# Substitutions in an antibody against a BrnT family toxin

The target is a bacterial BrnT family toxin: MDDGSFQWDGDKAARNVAVHGITFETARSVFRDPFALEWTDTREAYGEERYVILGMVENRLLYVVYTLRGEAIRIISARGAEPQERRRYHDDNA

The starting antibody Fv: VH: QVQLVQSGAEVKKPGASVKVSCKASGYTFTNYFIHWVRQAPGQGLEWMGYIDPEDGNTKYNEKFRGKATMTSDTSASTAYMELSSLRSDDTAVYYCARSLTPYRPFSYWGQGTTVTVSS VL: DIVMTQSPSTLSASVGDRVTITCKASQDVSFRLAWYQQKPGKAPKLLISDIKKLESGVPSRFSGSGSGTEFTLTISSLQPDDFATYFCQQSLRLPSTFGQGTKLEIK

Folding the sequences together gives this model.
Amino acid sequence: MDDGSFQWDGDKAARNVAVHGITFETARSVFRDPFALEWTDTREAYGEERYVILGMVENRLLYVVYTLRGEAIRIISARGAEPQERRRYHDDNA
Amino acid sequence: QVQLVQSGAEVKKPGASVKVSCKASGYTFTNYFIHWVRQAPGQGLEWMGYIDPEDGNTKYNEKFRGKATMTSDTSASTAYMELSSLRSDDTAVYYCARSLTPYRPFSYWGQGTTVTVSS
Amino acid sequence: DIVMTQSPSTLSASVGDRVTITCKASQDVSFRLAWYQQKPGKAPKLLISDIKKLESGVPSRFSGSGSGTEFTLTISSLQPDDFATYFCQQSLRLPSTFGQGTKLEIK
Repeated sequence: MDDGSFQWDGDKAARNVAVHGITFETARSVFRDPFALEWTDTREAYGEERYVILGMVENRLLYVVYTLRGEAIRIISARGAEPQERRRYHDDNA
Repeated sequence: QVQLVQSGAEVKKPGASVKVSCKASGYTFTNYFIHWVRQAPGQGLEWMGYIDPEDGNTKYNEKFRGKATMTSDTSASTAYMELSSLRSDDTAVYYCARSLTPYRPFSYWGQGTTVTVSS
Repeated sequence: DIVMTQSPSTLSASVGDRVTITCKASQDVSFRLAWYQQKPGKAPKLLISDIKKLESGVPSRFSGSGSGTEFTLTISSLQPDDFATYFCQQSLRLPSTFGQGTKLEIK
């Protein structure tokens, strides 16, 4: 999928629904949360820089991994936040 | 291609209001935030706030709360900023700019609108 | 608010010079640091996002570096088209803030 603003691999999106129950269409809304937290994803060497955004979508806190393609955002994975991540979101926004 | 075209220069007296427009073309208007940035003569850039055209939500720099009102008209692909109770120190060039998220820098800018407030 | 401080305020240089402009943030801005170029009477132009990512169409003589609170914009071999004012911007916390600008002039 590629609409000029957002991109993703269709097979990864389908797998993300199967594993996490979250569509990438829903996940793109995380980027509209003005209180979202972001950091560089350094867990593995990906050959390109990856980022994490932790943000609220419809009362649900999501953890979304993405990269950049020019101005466009390419979504790589999306899942619900873990308890520690929920605490971080609230603590950093206190 | 992506274009932001702003309304023309304005000359106003103190106490008046002005409404600056920013017409977008070449992209889906509701997918992007519109920011407003002020530049007083000979000065640097100052972020004033943004509007999300998808739902009309705004965030203001507290310095401009009550001075600036940001709106949009999705049917016209146009953002607006109204400045009220103008003073001489509101004299500046006002830019609109586009970003994909509240946290992304601005890759596309309008040409700027000069607002001059003089008695 | 996060204060962004640029140095120097004015820089005189000749074509071919290597120049650097420094931007210091009053607190950590993570990777949310951008650089803009502005010529008189024109809107700012985005050069670099996320500390070091060159925007489309920006010449490779421009580069960005830094981390934490201190960042640099480097022009490796100055060209006539590069004489302009340069601004850094942080976008980690609202209000987004810009440095005061660095005017790069012909020596």

Every structure and outcome here comes from computational prediction, and none from measurement.

## 1. H:Y32A

H:Y32 hydrogen-bonds to S5 (H: and L: mark the heavy and light chains, unprefixed residues are the target's, and each chain is numbered sequentially). Can alanine stand in?

H:Y32A is predicted to bind far worse, so the starting design remains the incumbent. The variant cannot be placed reliably on the target, leaving the cause uncertain.

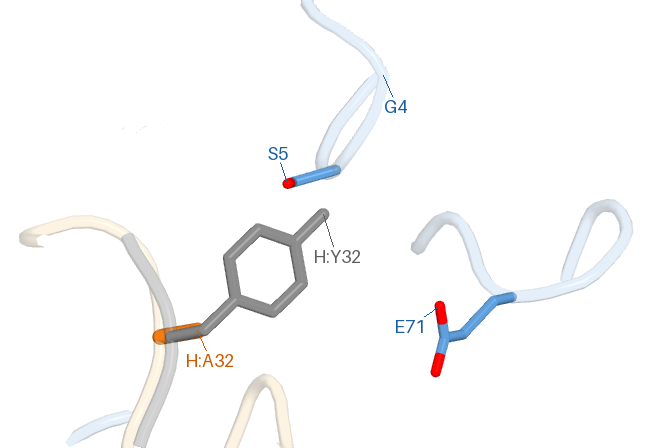
H:Y32A near G4, S5 and E71, with the old side chain gray, the new one orange and target residues blue. Dashes in these pictures mark polar contacts in a single prediction; the description keeps to bonds found in a majority of the models.

## 2. H:N31W

H:N31 hydrogen-bonds to R32 through its own backbone. What happens with tryptophan here?

The substitution is expected to reduce affinity sharply and is dropped. Bulk may be responsible, but no dependable model of the complex emerges.

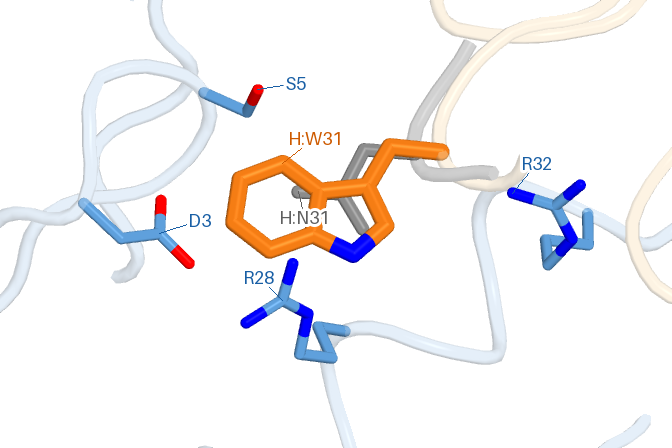
H:N31W with D3, S5, R28 and R32.

## 3. H:S107Y

H:S107 hydrogen-bonds to E71 in a target loop. How does the larger tyrosine fare?

It is predicted to bind far better and becomes the incumbent. Tyrosine lies against G70 and E71, suggesting that covering this loop is worth more than serine's hydrogen bond.

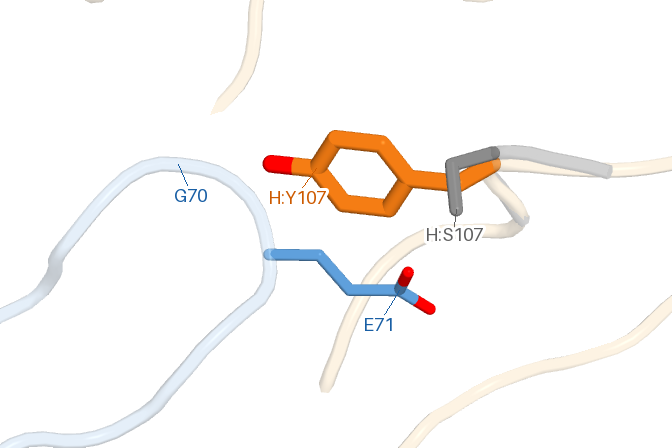
H:S107Y beside G70 and E71.

## 4. L:D50I

L:D50 only grazes Y51 and L68. Does a nonpolar isoleucine make a difference?

Predicted binding is essentially unchanged, and the incumbent stays. Isoleucine meets L68, and H:R104 gains a hydrogen bond to the G70 backbone, but added contacts need not bring a benefit.

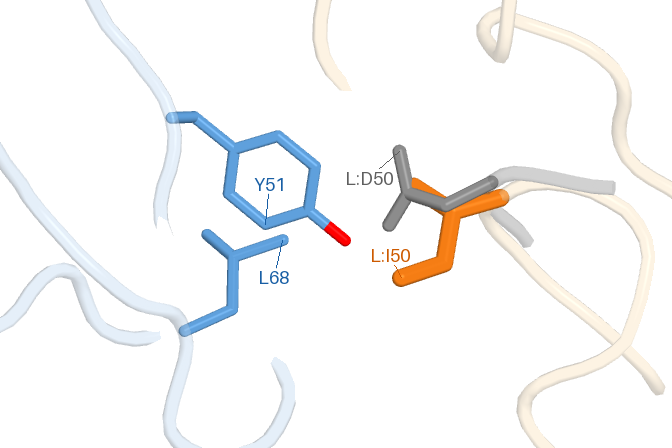
L:D50I near Y51 and L68.

## 5. H:L100Q

H:L100 nestles among S5, F6, E71 and I73. Would polar glutamine suit these neighbors?

The substitution is predicted to weaken binding, so leucine stays. Glutamine touches the same residues and hydrogen-bonds to the backbone and side chain of S5, while H:Y32 loses its bond to S5. The new bonds probably cannot repay the cost of burying an amide beside F6 and I73.

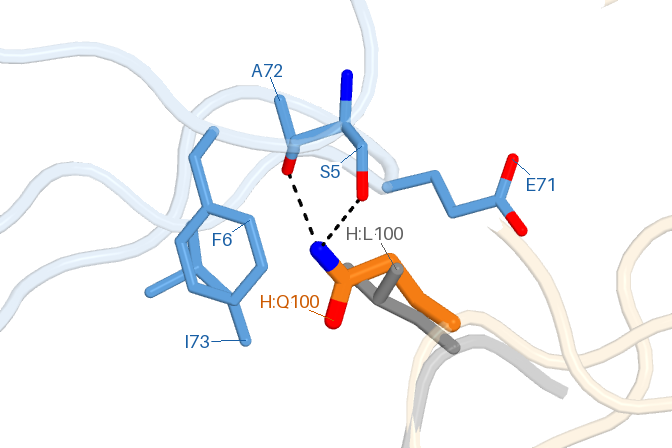
H:L100Q among S5, F6, E71 and I73.

## 6. H:Y107D

H:Y107 covers G70 and E71. What if it becomes aspartate?

This variant is predicted to bind far worse and is discarded. Aspartate and L:E55 both sit near the negative E71, and the salt bridge from H:R98 to E71 disappears. Repulsion likely compounds the loss of the ring.

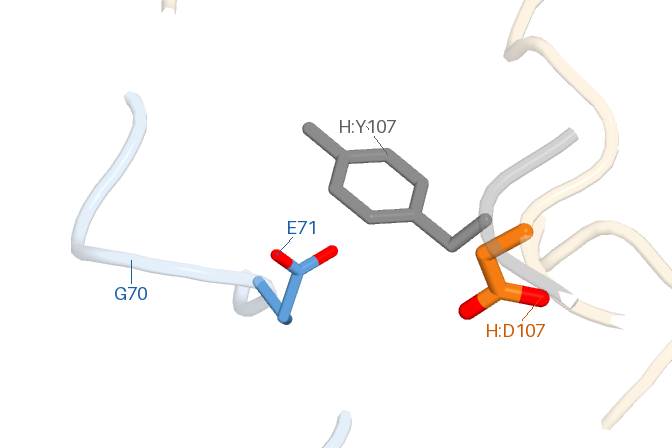
H:Y107D beside G70 and E71.

## 7. H:Y107T

Could uncharged threonine take tyrosine's place against G70 and E71?

It too is expected to reduce affinity greatly, and tyrosine is retained. Threonine scarcely reaches E71. With serine, aspartate and threonine all far behind, the ring's broad surface seems to be what matters.

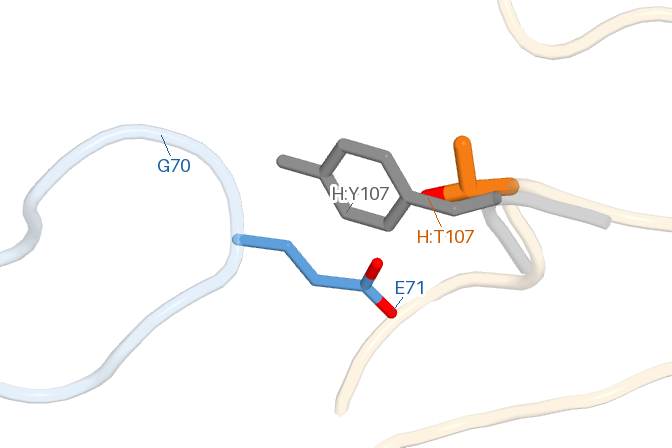
H:Y107T beside G70 and E71.

## 8. H:T30M

The backbone of H:T30 hydrogen-bonds to R32. What does methionine change?

The design is predicted to bind about as well, and the incumbent stands. The bond persists, plausibly because it needs no particular side chain.

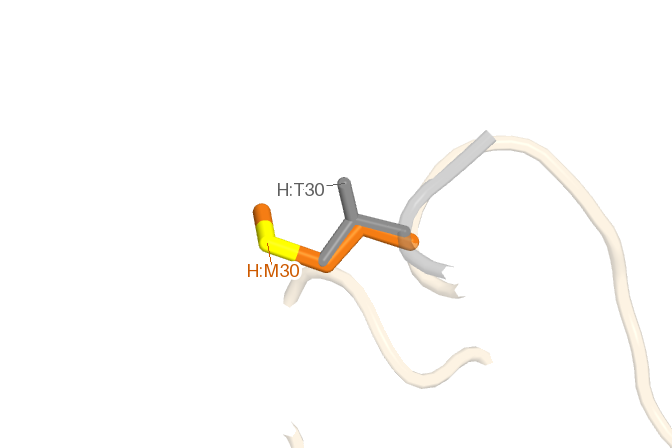
H:T30M, with no target residue near enough to draw.

## 9. L:S30R

L:S30 brushes E38 and W39. What comes of a long, positive arginine?

Expected affinity hardly moves, so serine stays. Arginine ends up near the similarly charged R88 and forms no salt bridge with E38, which may explain the lack of gain.

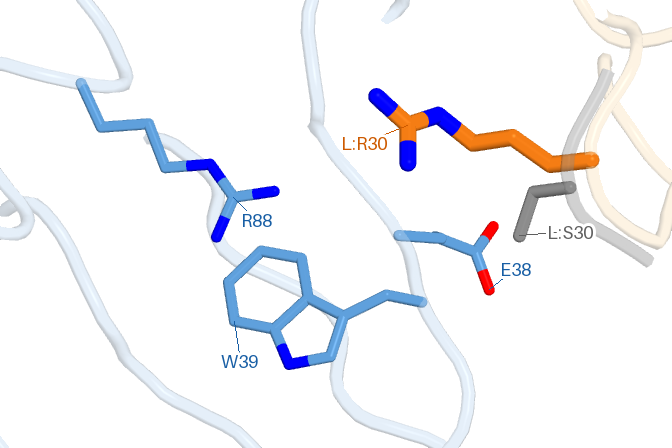
L:S30R with E38, W39 and R88.

## 10. H:T101L

H:T101 rests against F31. Is leucine a match for that aromatic neighbor?

H:T101L is predicted to weaken binding and is set aside. Leucine still touches F31, but R32 loses its hydrogen bond with H:T30 and its packing with H:E54. Extra bulk may shift the fit.

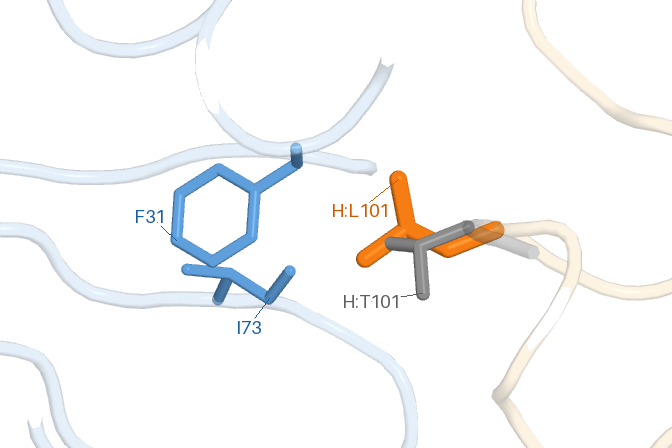
H:T101L near F31 and I73.

## 11. H:T101M

How about flexible methionine in place of the same threonine against F31?

This design is also predicted to bind worse, so threonine remains. Methionine reaches both F31 and I73, so its contacts do not explain the result. Both rounds suggest a preference for a compact residue.

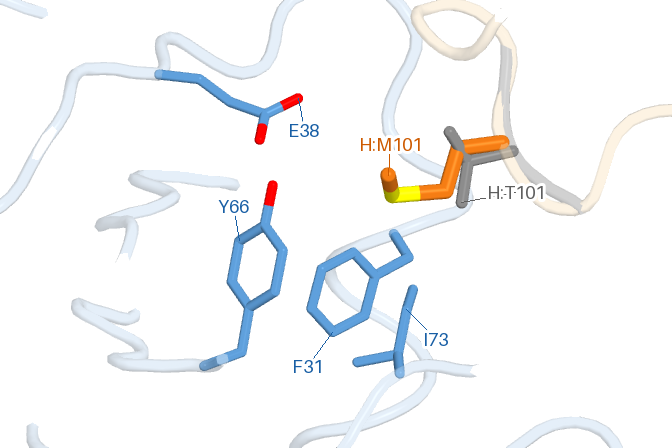
H:T101M with F31, E38, Y66 and I73.

## 12. L:R32L

L:R32 lies along E38 and forms a salt bridge with it. What follows when leucine removes the charge?

The substitution is expected to enhance affinity and joins the incumbent. Leucine still touches E38, H:Y103 now does too, and L:S30 hydrogen-bonds to its backbone. Charged groups pay to shed water, so closer packing may outweigh the salt bridge.

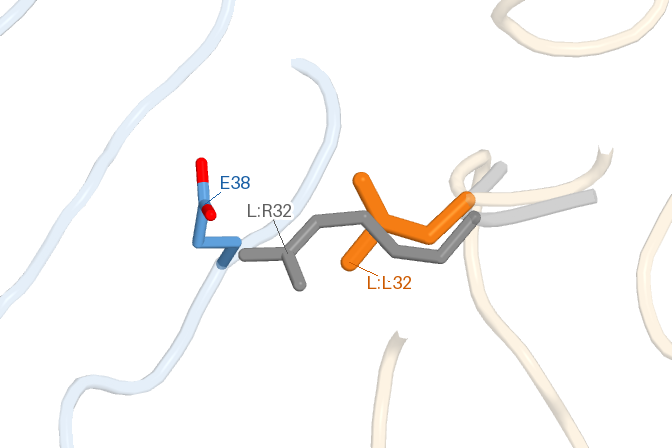
L:R32L beside E38.

## 13. H:Y103K

H:Y103 hydrogen-bonds to the backbone from D33 through A36 and contacts D33, P34, A36 and E38. Can lysine do this job?

Lysine is predicted to strengthen binding and is carried forward. It keeps bonds to the P34 and A36 backbone and lies against both residues and E38. H:P102 gains contact with R32 and L:L94 with P34, while H:E54 and H:K59, respectively, lose packing there. Positive charge plausibly suits the backbone carbonyls and acidic E38.

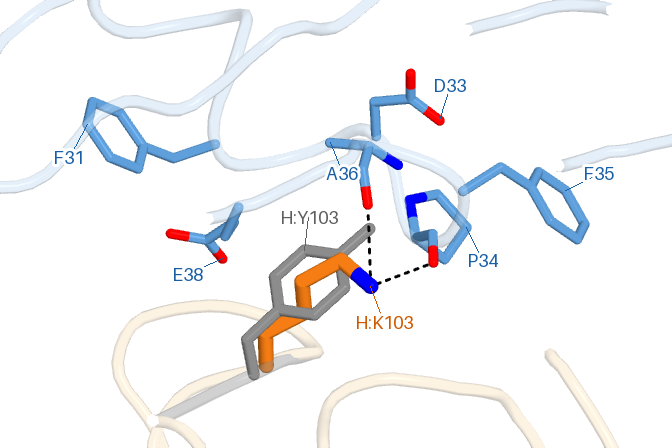
H:Y103K with D33, P34, F35, A36 and E38.

## 14. L:L32R

L:L32 leans on E38. With H:K103 now present, how does a return to arginine compare?

The reversal is predicted to bind worse, and leucine stays. Arginine restores the salt bridge and hydrogen-bonds to Y66, while L:L94 leaves P34. With either residue at H:103, this site appears to favor nonpolar contact.

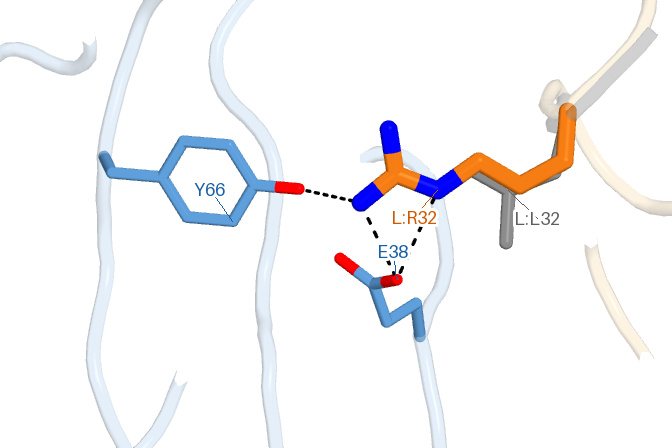
L:L32R near E38 and Y66.

## 15. H:P102L

H:P102 sits against R32 and P34. What does leucine do here?

It is expected to reduce affinity, so proline is kept. Leucine retains only P34, which loses packing with H:K103 and L:L94, and H:K59 parts from F35. Proline's rigidity probably holds the loop in position.

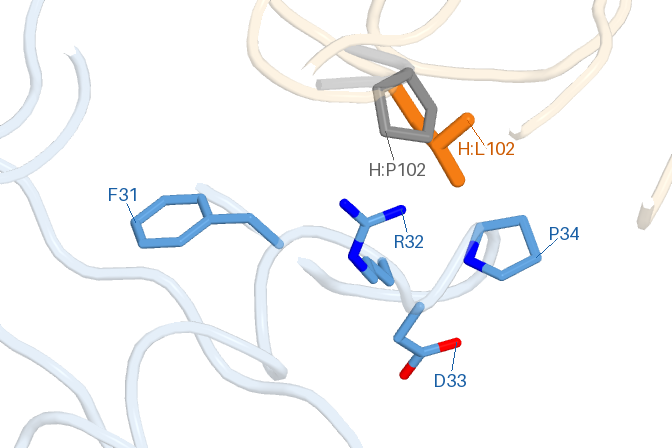
H:P102L with F31, R32, D33 and P34.

## What the predictions favor

The best design carries H:S107Y, L:R32L and H:Y103K and is predicted to bind far better than the start: VH: QVQLVQSGAEVKKPGASVKVSCKASGYTFTNYFIHWVRQAPGQGLEWMGYIDPEDGNTKYNEKFRGKATMTSDTSASTAYMELSSLRSDDTAVYYCARSLTPKRPFYYWGQGTTVTVSS VL: DIVMTQSPSTLSASVGDRVTITCKASQDVSFLLAWYQQKPGKAPKLLISDIKKLESGVPSRFSGSGSGTEFTLTISSLQPDDFATYFCQQSLRLPSTFGQGTKLEIK

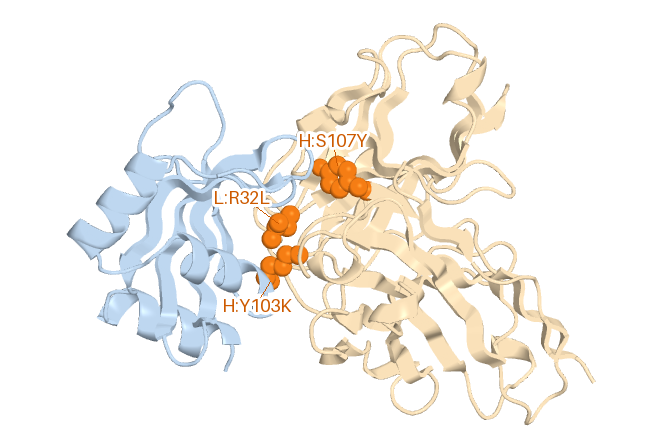
The final complex, with the target pale blue, the binder pale orange and the substituted side chains as orange spheres.

The predictions center on the third heavy-chain binding loop. They favor nonpolar leucine at H:100 against F6 and I73, compact threonine at H:101 against F31, proline at H:102, lysine at H:103 near P34, A36 and E38, and a broad aromatic ring at H:107 over E71. On the light chain, they prefer leucine at L:32 against E38.

Around this core, the modelled interface keeps H:Y32 bonded to S5 and L:F31 against E38, W39 and Y51. Salt bridges join H:D52 and H:E54 to R32, H:R98 to E71, and L:K52 to E49, though no round tests them directly.

The predictions disfavor alanine at H:32, tryptophan at H:31, a polar amide at H:100, larger residues at H:101 or H:102, small or acidic ones at H:107, and arginine at L:32, even with its salt bridge.